# Designing a minibinder against lipoprotein LpqH

The target is lipoprotein LpqH from Mycolicibacterium.

Target sequence: MNKLLLTVCATGTMLVAGCSGGGASETDALKLGDTDLGPVSSVSCSTDDGLTTITIDAAEKTVVKVTEEEEPTVRSVHIGEVGSSDRALVFIDAVSATGPEVTHQDRRYTIKGTGLGTSGDANQPVDTTFEIDVTCPK

Starting binder sequence: HFMRLQRRTGRLAERLLRELKRIKRKYPGDYKRIKREIKRAEEEAVREFNRRLSEFLRLTGDEELGREAEGMYKTYLLIIFQAIA

The predicted pose of the binder on its target:
Amino acid sequence: MNKLLLTVCATGTMLVAGCSGGGASETDALKLGDTDLGPVSSVSCSTDDGLTTITIDAAEKTVVKVTEEEEPTVRSVHIGEVGSSDRALVFIDAVSATGPEVTHQDRRYTIKGTGLGTSGDANQPVDTTFEIDVTCPK
Amino acid sequence: HFMRLQRRTGRLAERLLRELKRIKRKYPGDYKRIKREIKRAEEEAVREFNRRLSEFLRLTGDEELGREAEGMYKTYLLIIFQAIA
């Protein structure tokens, strides 16, 4: 009696129902230049002081910071890790003349732009496009 | 000449990092001012680097080492801008 109850609880819903953490949608997408960095395995979003941080787990870990204004502005994009990956990119609004295009509808963010990537020759920065299309979990 | 160019590139990058941190502390909560001052400081650093690179090329004619130093400088900029994001 007691062993069956413990087995059912341990096997079942707790491990499978791990959706309460970060999640991912099948429509989530991440591109660096022409390279697809998907599938996206996890998206998490947190907001502090009017700035939303979007953390994306995929072939390269990606972090986006975007303002919570009606017309959002992308503050930064980090794809991969500069210096250790040949698939990395940085965009910093503070040192850029133009920023990415951002669309925020409900929980979905679409962000497209150009940053300084390291794809191609090792550790040589080159202007590289990126596309991010993710949905923040509830 | 080569070792001097490398050391000066590193020192220039370190100066830029210190100035960017100072700007963020001086104008907390004023992102438009911070962005303007960071852009100004970055433009000044690029002008200084280009002046030093031109001097190196005039003195040595060593274009391959010049390209290597430029690559190092751009890599430093990426690291610095990551640190202040």
């Amino acid at each position: 009696m007691n062993k069956l109850l413990l087995t059912v609880c341990a096997t079942g819903t707790m491990l499978v129902a791990g959706c309460s953490g970060g999640g991912a949608s099948e429509t989530d997408a991440l591109k660096l230049g022409d390279t697809d960095l998907g599938p996206v395995s996890s998206v998490s979003c947190s907001t502090d002081d009017g700035l939303t941080t979007i953390t994306i787990d995929a072939a390269e870990k990606t972090v986006v910071k975007v303002t919570e204004e009606e017309e959002p502005t992308v503050r930064s994009v980090h794809i991969g890790e500069v210096g250790s990956s040949d698939r990395a990119l940085v965009f910093i609004d503070a040192v850029s003349a133009t920023g990415p295009e951002v669309t925020h509808q409900d929980r979905r963010y679409t962000i497209k732009g150009t940053g300084l990537g390291t794809s191609g020759d090792a550790n040589q920065p080159v202007d590289t496009t990126f596309e991010i299309d993710v949905t923040c979990p509830k | 000449h080569f070792m001097r160019l490398q050391r000066r590139t590193g020192r220039l990058a370190e100066r830029l990092l210190r100035e960017l941190k100072r700007i963020k502390r001086k104008y907390p909560g004023d992102y438009k001012r911070i962005k303007r001052e960071i852009k100004r400081a970055e433009e000044e650093a690029v002008r200084e680097f280009n002046r030093r690179l031109s001097e190196f090329l005039r003195l040595t004619g060593d274009e391959e080492l010049g390209r290597e130093a430029e690559g190092m400088y751009k890599t430093y900029l990426l690291i610095i801008f990551q640190a202040i994001a």

Every structure and binding outcome here comes from computational prediction, not measurement.

## 1. Gln82Arg

Can you tell whether Gln82Arg damages the interface? The binder's Gln82, on helix 3, rests against the target's His78.

Yes, predicted binding suffers badly, and the starting design remains the running best. The candidate has no reliable docked position. A longer, positively charged side chain may fit poorly beside that histidine.

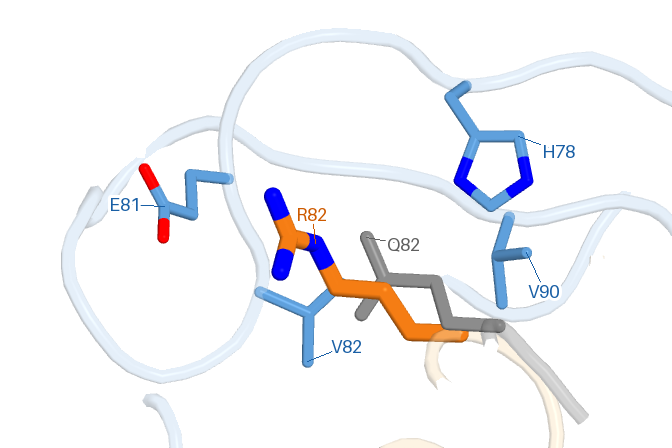
Gln82Arg near the target's His78, Glu81, Val82 and Val90, with the old side chain gray, the new one orange and target residues blue. Throughout, dashed lines are the polar contacts of just the one model drawn; the text counts only contacts that most of the models share.

## 2. Tyr31Phe, Lys39Val and Leu78Ala

Does binding rise after Tyr31Phe, Lys39Val and Leu78Ala together? On binder helix 2, Tyr31 lies against the target's Arg75 and hydrogen-bonds to Asp93 and the Ala94 backbone, while Lys39 grazes Ala94. On helix 3, Leu78 meets the target's Val82, Leu116 and Pro125.

No, predicted binding falls sharply, and no dependable complex forms. Losing either the tyrosine's hydroxyl or the leucine's nonpolar bulk could be costly, but the three swaps cannot be judged separately.

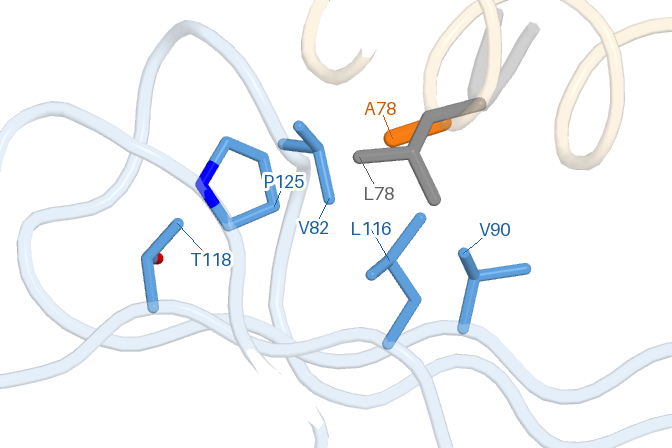
Leu78Ala with the target's Val82, Val90, Leu116, Thr118 and Pro125.

## 3. Lys39Glu

Is binding preserved in the Lys39Glu candidate? The binder's Lys39 only brushes the target's Ala94.

No, it is greatly reduced in the prediction, and the binder's placement becomes uncertain. The swap reverses a charge near a target loop bearing Asp93 and backbone carbonyls, which probably makes an acid unwelcome.

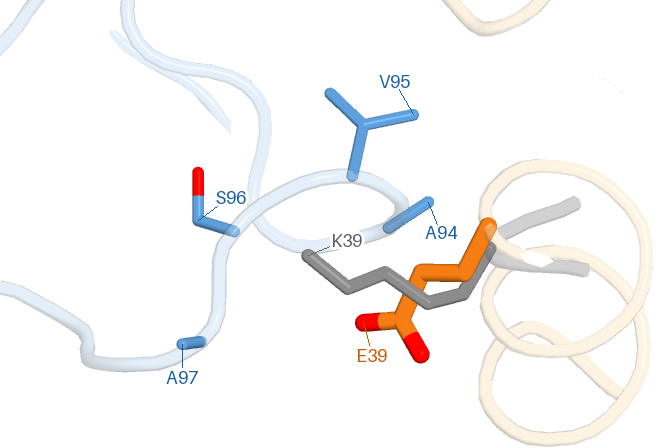
Lys39Glu, overlaid on the earlier design's pose, with the target's Ala94, Val95, Ser96 and Ala97.

## 4. Gln82Lys

What is your best estimate: does Gln82Lys strengthen, weaken or preserve binding? The binder's glutamine again starts against the target's His78.

It weakens binding, by this estimate, though less than arginine does. No trustworthy docking emerges. Two setbacks with positive side chains suggest that this site prefers the neutral amide.

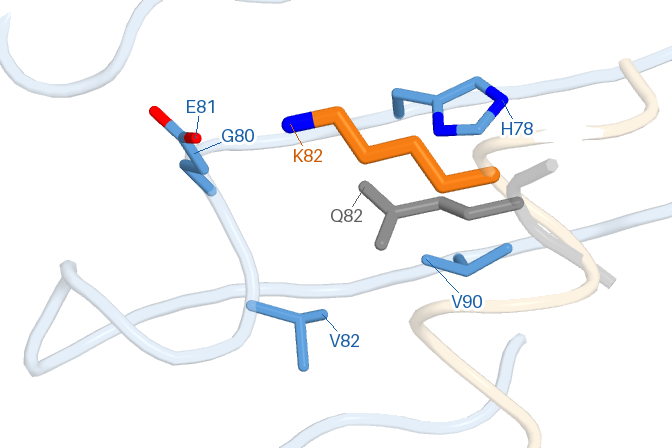
Gln82Lys with the target's His78, Gly80, Glu81, Val82 and Val90.

## 5. Leu78Met

Does Leu78Met harm the interface? The binder's Leu78 occupies a nonpolar patch formed by the target's Val82, Leu116 and Pro125.

Yes, binding likely suffers, and the model cannot place the candidate with confidence. Methionine is also nonpolar but is unbranched and more flexible, so the patch may depend on leucine's shape.

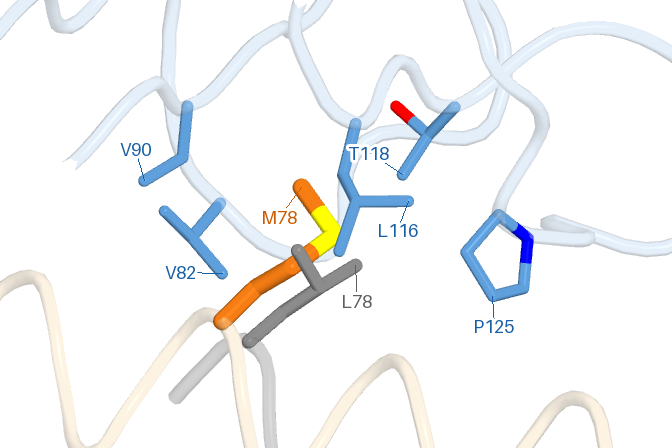
Leu78Met with the target's Val82, Val90, Leu116, Thr118 and Pro125.

## 6. Lys35Leu

Determine whether binding rises after Lys35Leu. The binder's Lys35, on helix 2, forms a salt bridge with the target's Asp93 and lies against both Asp93 and Ala94.

No, predicted binding drops steeply, leaving no reliable complex. Leucine offers a nonpolar surface but cannot pair with the aspartate, which is the likely cost.

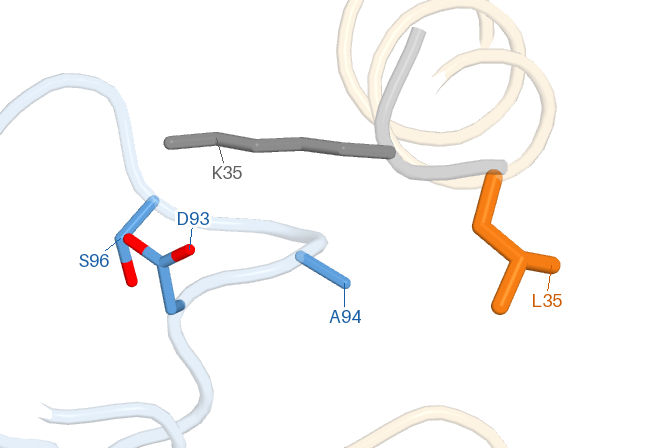
Lys35Leu, overlaid on the earlier design's pose, with the target's Asp93, Ala94 and Ser96.

## 7. Lys35His

Is binding preserved with Lys35His? This swap puts a polar ring in place of the binder lysine that pairs with the target's Asp93.

No, computed binding is much reduced, and the docking is uncertain. Histidine is shorter and mostly uncharged at neutral pH, so it probably lacks both the reach and the charge.

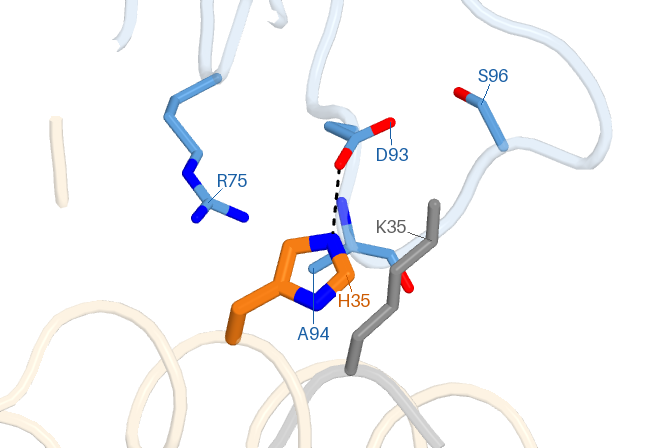
Lys35His with the target's Arg75, Asp93, Ala94 and Ser96.

## 8. Lys35Tyr

Would you expect Lys35Tyr to strengthen, weaken or preserve binding? A large aromatic hydrogen-bond donor replaces the binder's lysine beside the target's Asp93 and Ala94.

It weakens binding greatly, by this estimate, again without a dependable pose. All three replacements give up a full positive charge, which points to the salt bridge as the important feature.

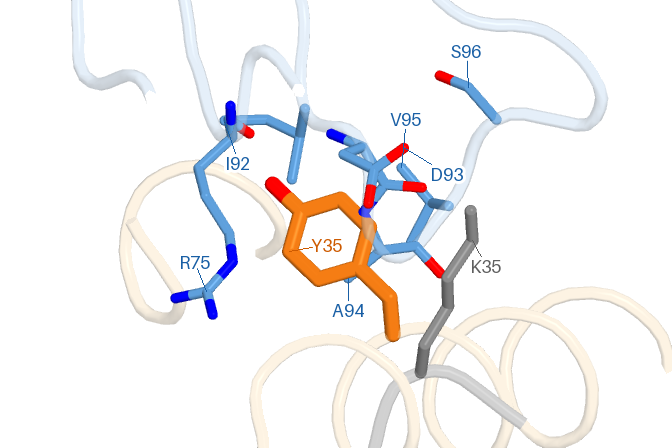
Lys35Tyr, overlaid on the earlier design's pose, with the target's Arg75 and Ile92 through Ser96.

## 9. Ile38Lys

Can you tell whether Ile38Lys damages the interface? The binder's Ile38, on helix 2, sits against the target's Ala94.

Yes, predicted binding suffers severely, and no clear docking survives. Alanine's methyl group offers nothing to a charge, so this position probably needs a nonpolar side chain, even with Asp93 close by.

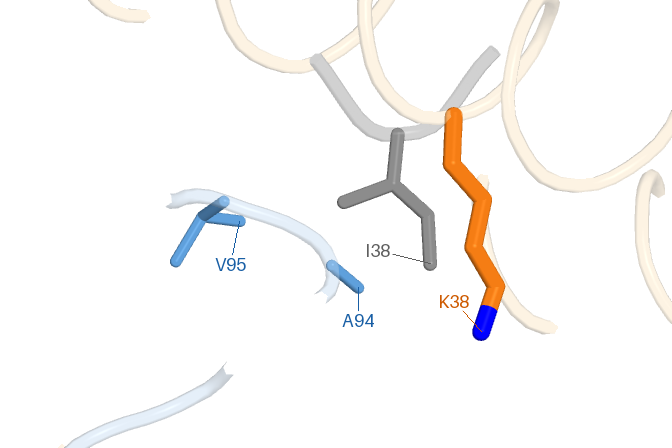
Ile38Lys, overlaid on the earlier design's pose, with the target's Ala94 and Val95.

## 10. Gly71Ala

Does binding rise after Gly71Ala? The binder's Gly71 lies in helix 3 and has no lasting contact with the target.

Yes, predicted binding rises greatly, and this candidate becomes the running best. Ala71 meets the target's Gln124. The binder's Phe81 also gains contact with the target's Val90, and its Ile84 with Ile92. Alanine favors helices more than glycine does, so it may steady helix 3 as well as adding a small contact.

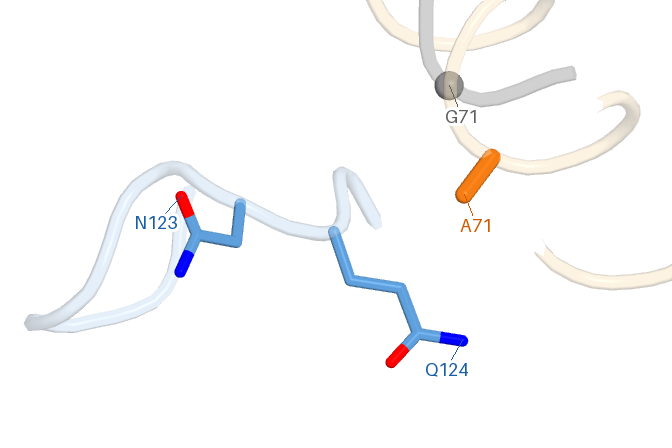
Gly71Ala with the target's Asn123 and Gln124.

## 11. Lys39Arg

Is binding preserved when Lys39Arg is added to the running best? The binder's Lys39 makes only glancing contact with the target's Ala94.

It is preserved and much improved in the prediction, so Arg39 joins Ala71 in the running best. The arginine hydrogen-bonds to the target backbone at Ala94 and Ser96. The binder's Gln82 gains hydrogen bonds to the target backbone at Ile79 and Leu89, while its Ile84 loses Ile92. Arginine keeps the positive charge and carries several donors, which probably lets it bridge the loop's carbonyls.

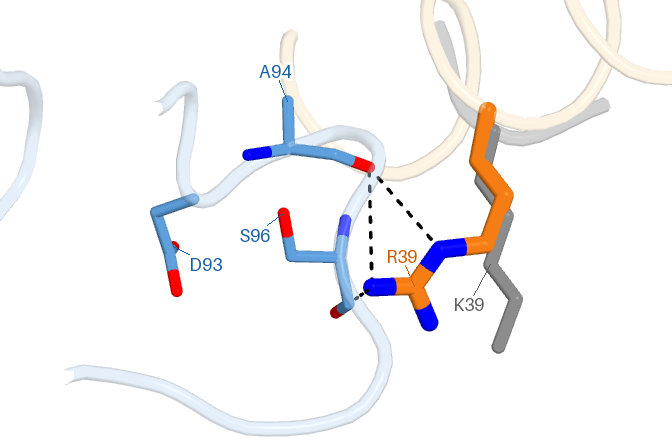
Lys39Arg with the target's Asp93, Ala94 and Ser96.

## 12. Glu42Tyr

What is your estimate for Glu42Tyr: stronger, weaker or unchanged binding? The binder's Glu42, on helix 2, rests on the target's Val95.

Much weaker, by this estimate, with no reliable placement, so the running best stands. The ring may be hard to accommodate among its present neighbors, but the contacts do not establish a cause.

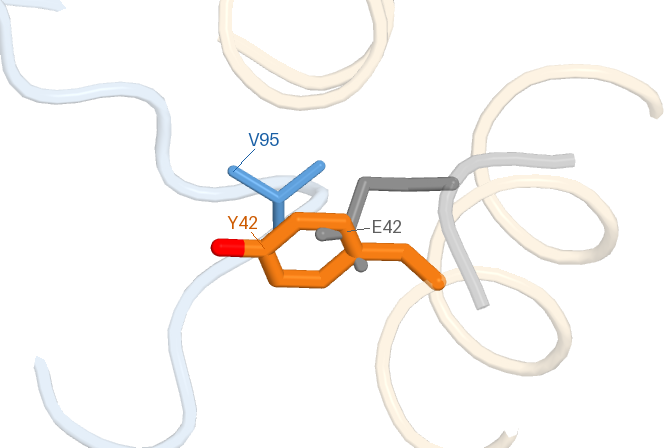
Glu42Tyr, overlaid on the earlier design's pose, with the target's Val95.

## 13. Pro28Arg, Glu42Tyr and Phe81Leu

Do Pro28Arg, Glu42Tyr and Phe81Leu together damage the interface? The binder's Pro28 lies in a loop with no lasting target contact. Its Glu42 touches the target's Val95, and its Phe81, on helix 3, covers Val90, Ile92 and Val95.

No, they likely benefit binding, and all three enter the running best. Arg28 makes no steady contact, Tyr42 lies on Val95, and Leu81 keeps all three of phenylalanine's partners. The binder's Ala85 gains contact with the target's His78.

Since Glu42Tyr alone is a large setback, its effect depends on the accompanying swaps. Positions 42 and 81 both touch Val95, so the smaller leucine may make room for tyrosine, though no single swap can be credited.

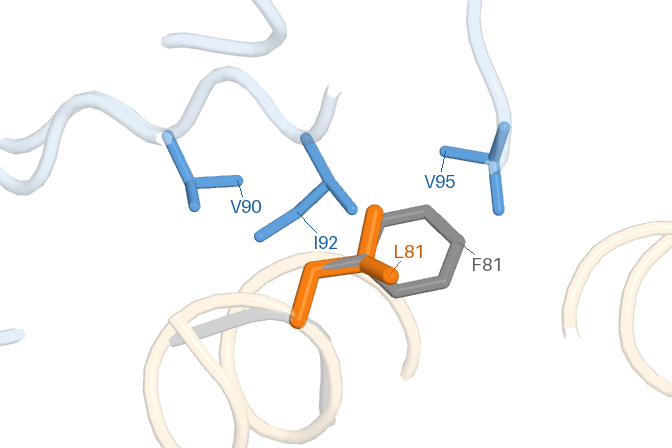
Phe81Leu with the target's Val90, Ile92 and Val95.

## 14. Tyr42Phe

Determine whether binding rises after Tyr42Phe. The swap removes only the hydroxyl from the binder ring that lies on the target's Val95.

No, predicted binding falls, and Tyr42 stays. Phe42 still touches Val95, but contacts shift along helix 3. The binder's Leu78 loses the target's Leu89. Its Gln82 loses hydrogen bonds with the target's His78 and Ile79 while gaining contact with Glu81 and Val82. The hydroxyl has no evident target partner, so its benefit may be indirect.

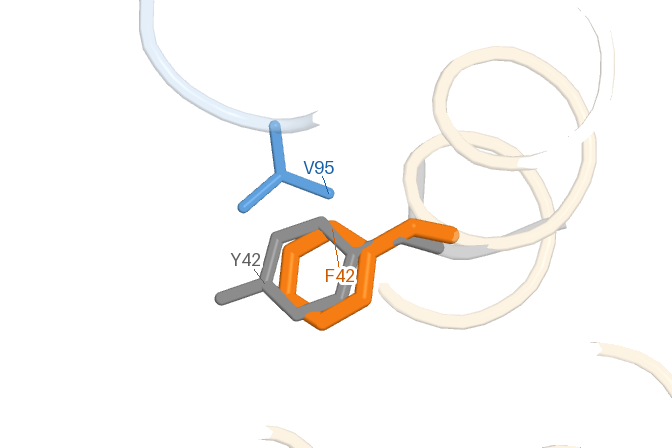
Tyr42Phe with the target's Val95.

## 15. Arg67Lys, Glu70Leu and Gln82Arg

Is binding preserved with Arg67Lys, Glu70Leu and Gln82Arg? On binder helix 3, Arg67 and Glu70 just skim the target's Gln124. The binder's Gln82 now lies against the target's His78 and Val90. It hydrogen-bonds to the target backbone at Ile79, Gly80, Val82 and Leu89, and through its own backbone to His78.

No, predicted binding is greatly reduced. Lys67 and Leu70 make no steady target contact. Arg82 touches and hydrogen-bonds to His78 but loses the bonds to the target backbone. The binder's Leu78, Ile79 and Ala85 also lose contacts, although its Ile84 regains the target's Ile92. Gln82Arg is the leading suspect, given its result in the first candidate, but the other swaps may contribute.

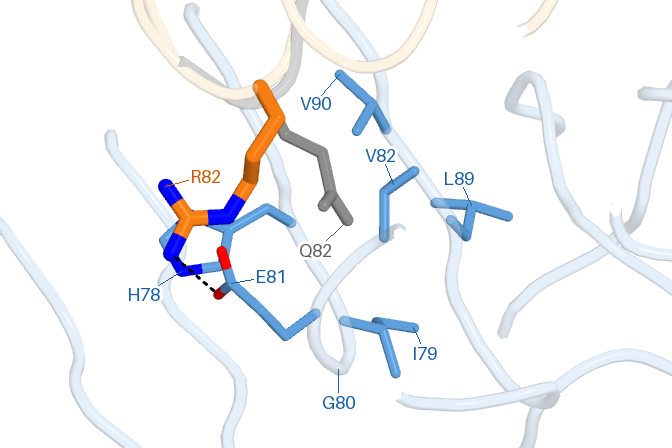
Gln82Arg with the target's His78 through Val82, Leu89 and Val90.

## 16. Glu70Tyr, Leu78Ile and Gln82Tyr

Would Glu70Tyr, Leu78Ile and Gln82Tyr strengthen, weaken or preserve binding? The binder's Glu70 grazes the target's Gln124, and its Leu78 touches Val82, Leu89, Val90, Leu116 and Pro125. Its Gln82 holds the hydrogen-bond network just described.

They weaken it greatly, by this estimate. Tyr70 finds no steady partner, and Ile78 keeps only Leu116 and Pro125. Tyr82 makes broad contact and still bonds to the target backbone at Ile79 and Leu89, but no longer at Gly80 or Val82. The binder's Ala71 loses Gln124, while its Ile84 picks up Ile92. Poorer filling of the nonpolar patch and a thinner network are both plausible causes, and neither is isolated.

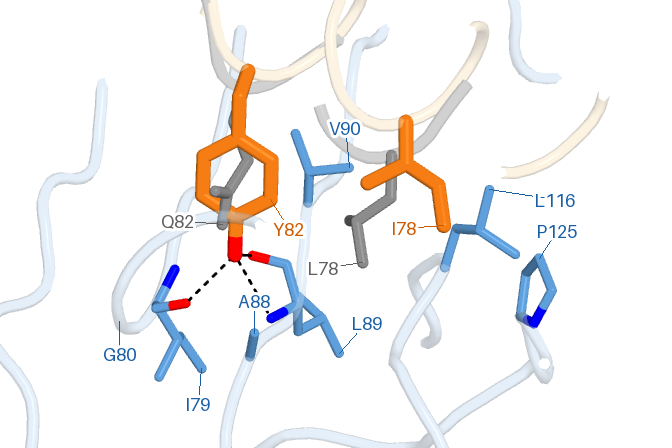
Gln82Tyr and Leu78Ile with the target's Ile79, Gly80, Ala88, Leu89, Val90, Leu116 and Pro125.

## 17. Leu77Arg

Does Leu77Arg damage the interface? The binder's Leu77, on helix 3, makes only marginal contact with the target's Leu116.

Yes, predicted binding suffers badly. Arg77 has no lasting target contact. So small a loss does not explain the result, though a charge may disturb the binder's own packing or sit poorly beside the nonpolar patch.

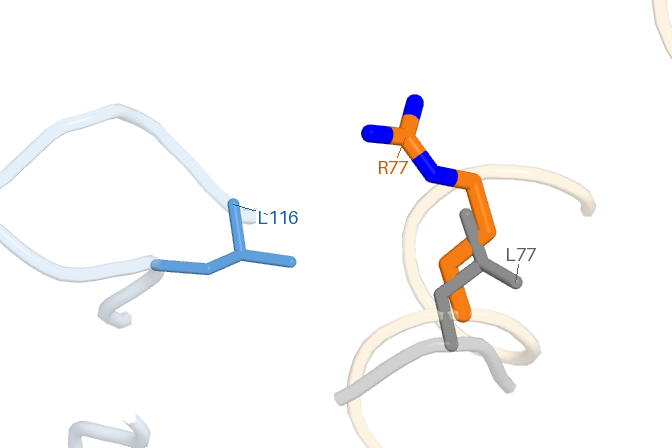
Leu77Arg with the target's Leu116.

## What LpqH wants from a binder

The overall best is candidate 13, carrying Pro28Arg, Lys39Arg, Glu42Tyr, Gly71Ala and Phe81Leu. It has a confidently modelled interface and is predicted to bind far better than the starting design.

Final binder sequence: HFMRLQRRTGRLAERLLRELKRIKRKYRGDYKRIKREIRRAYEEAVREFNRRLSEFLRLTGDEELGREAEAMYKTYLLIILQAIA

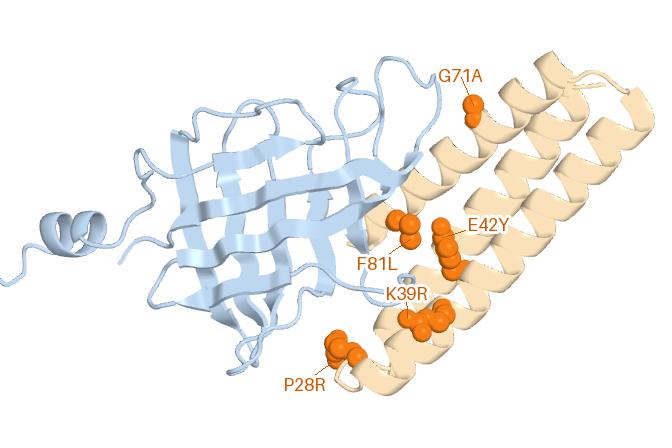
The final complex, with the target pale blue, the binder pale orange and side chains that differ from the start shown as orange spheres.

On binder helix 2, the predictions favor positive charges and hydrogen-bond donors facing the target's Asp93 to Ser96 loop. Lys35 supplies the salt bridge, Arg39 bonds to the backbone, and Tyr31, never swapped alone, bonds to Asp93. Nonpolar Ile38 covers Ala94. Tyrosine at 42 covers Val95, but is favored only in the company of Leu81 and Arg28.

On helix 3, they favor closely fitting, uncharged side chains: alanine at 71 against the target's Gln124, leucine at 78 in the patch around Val82, Leu116 and Pro125, and a nonpolar residue at 81 over Val90, Ile92 and Val95. Glutamine suits position 82, probably because its amide can both donate and accept hydrogen bonds with the target backbone.

The predictions argue against removing the charge at binder position 35, reversing it at 39, or placing a positive charge at 38, 77 or 82. Even conservative swaps such as Leu78Met and Tyr42Phe lower predicted binding.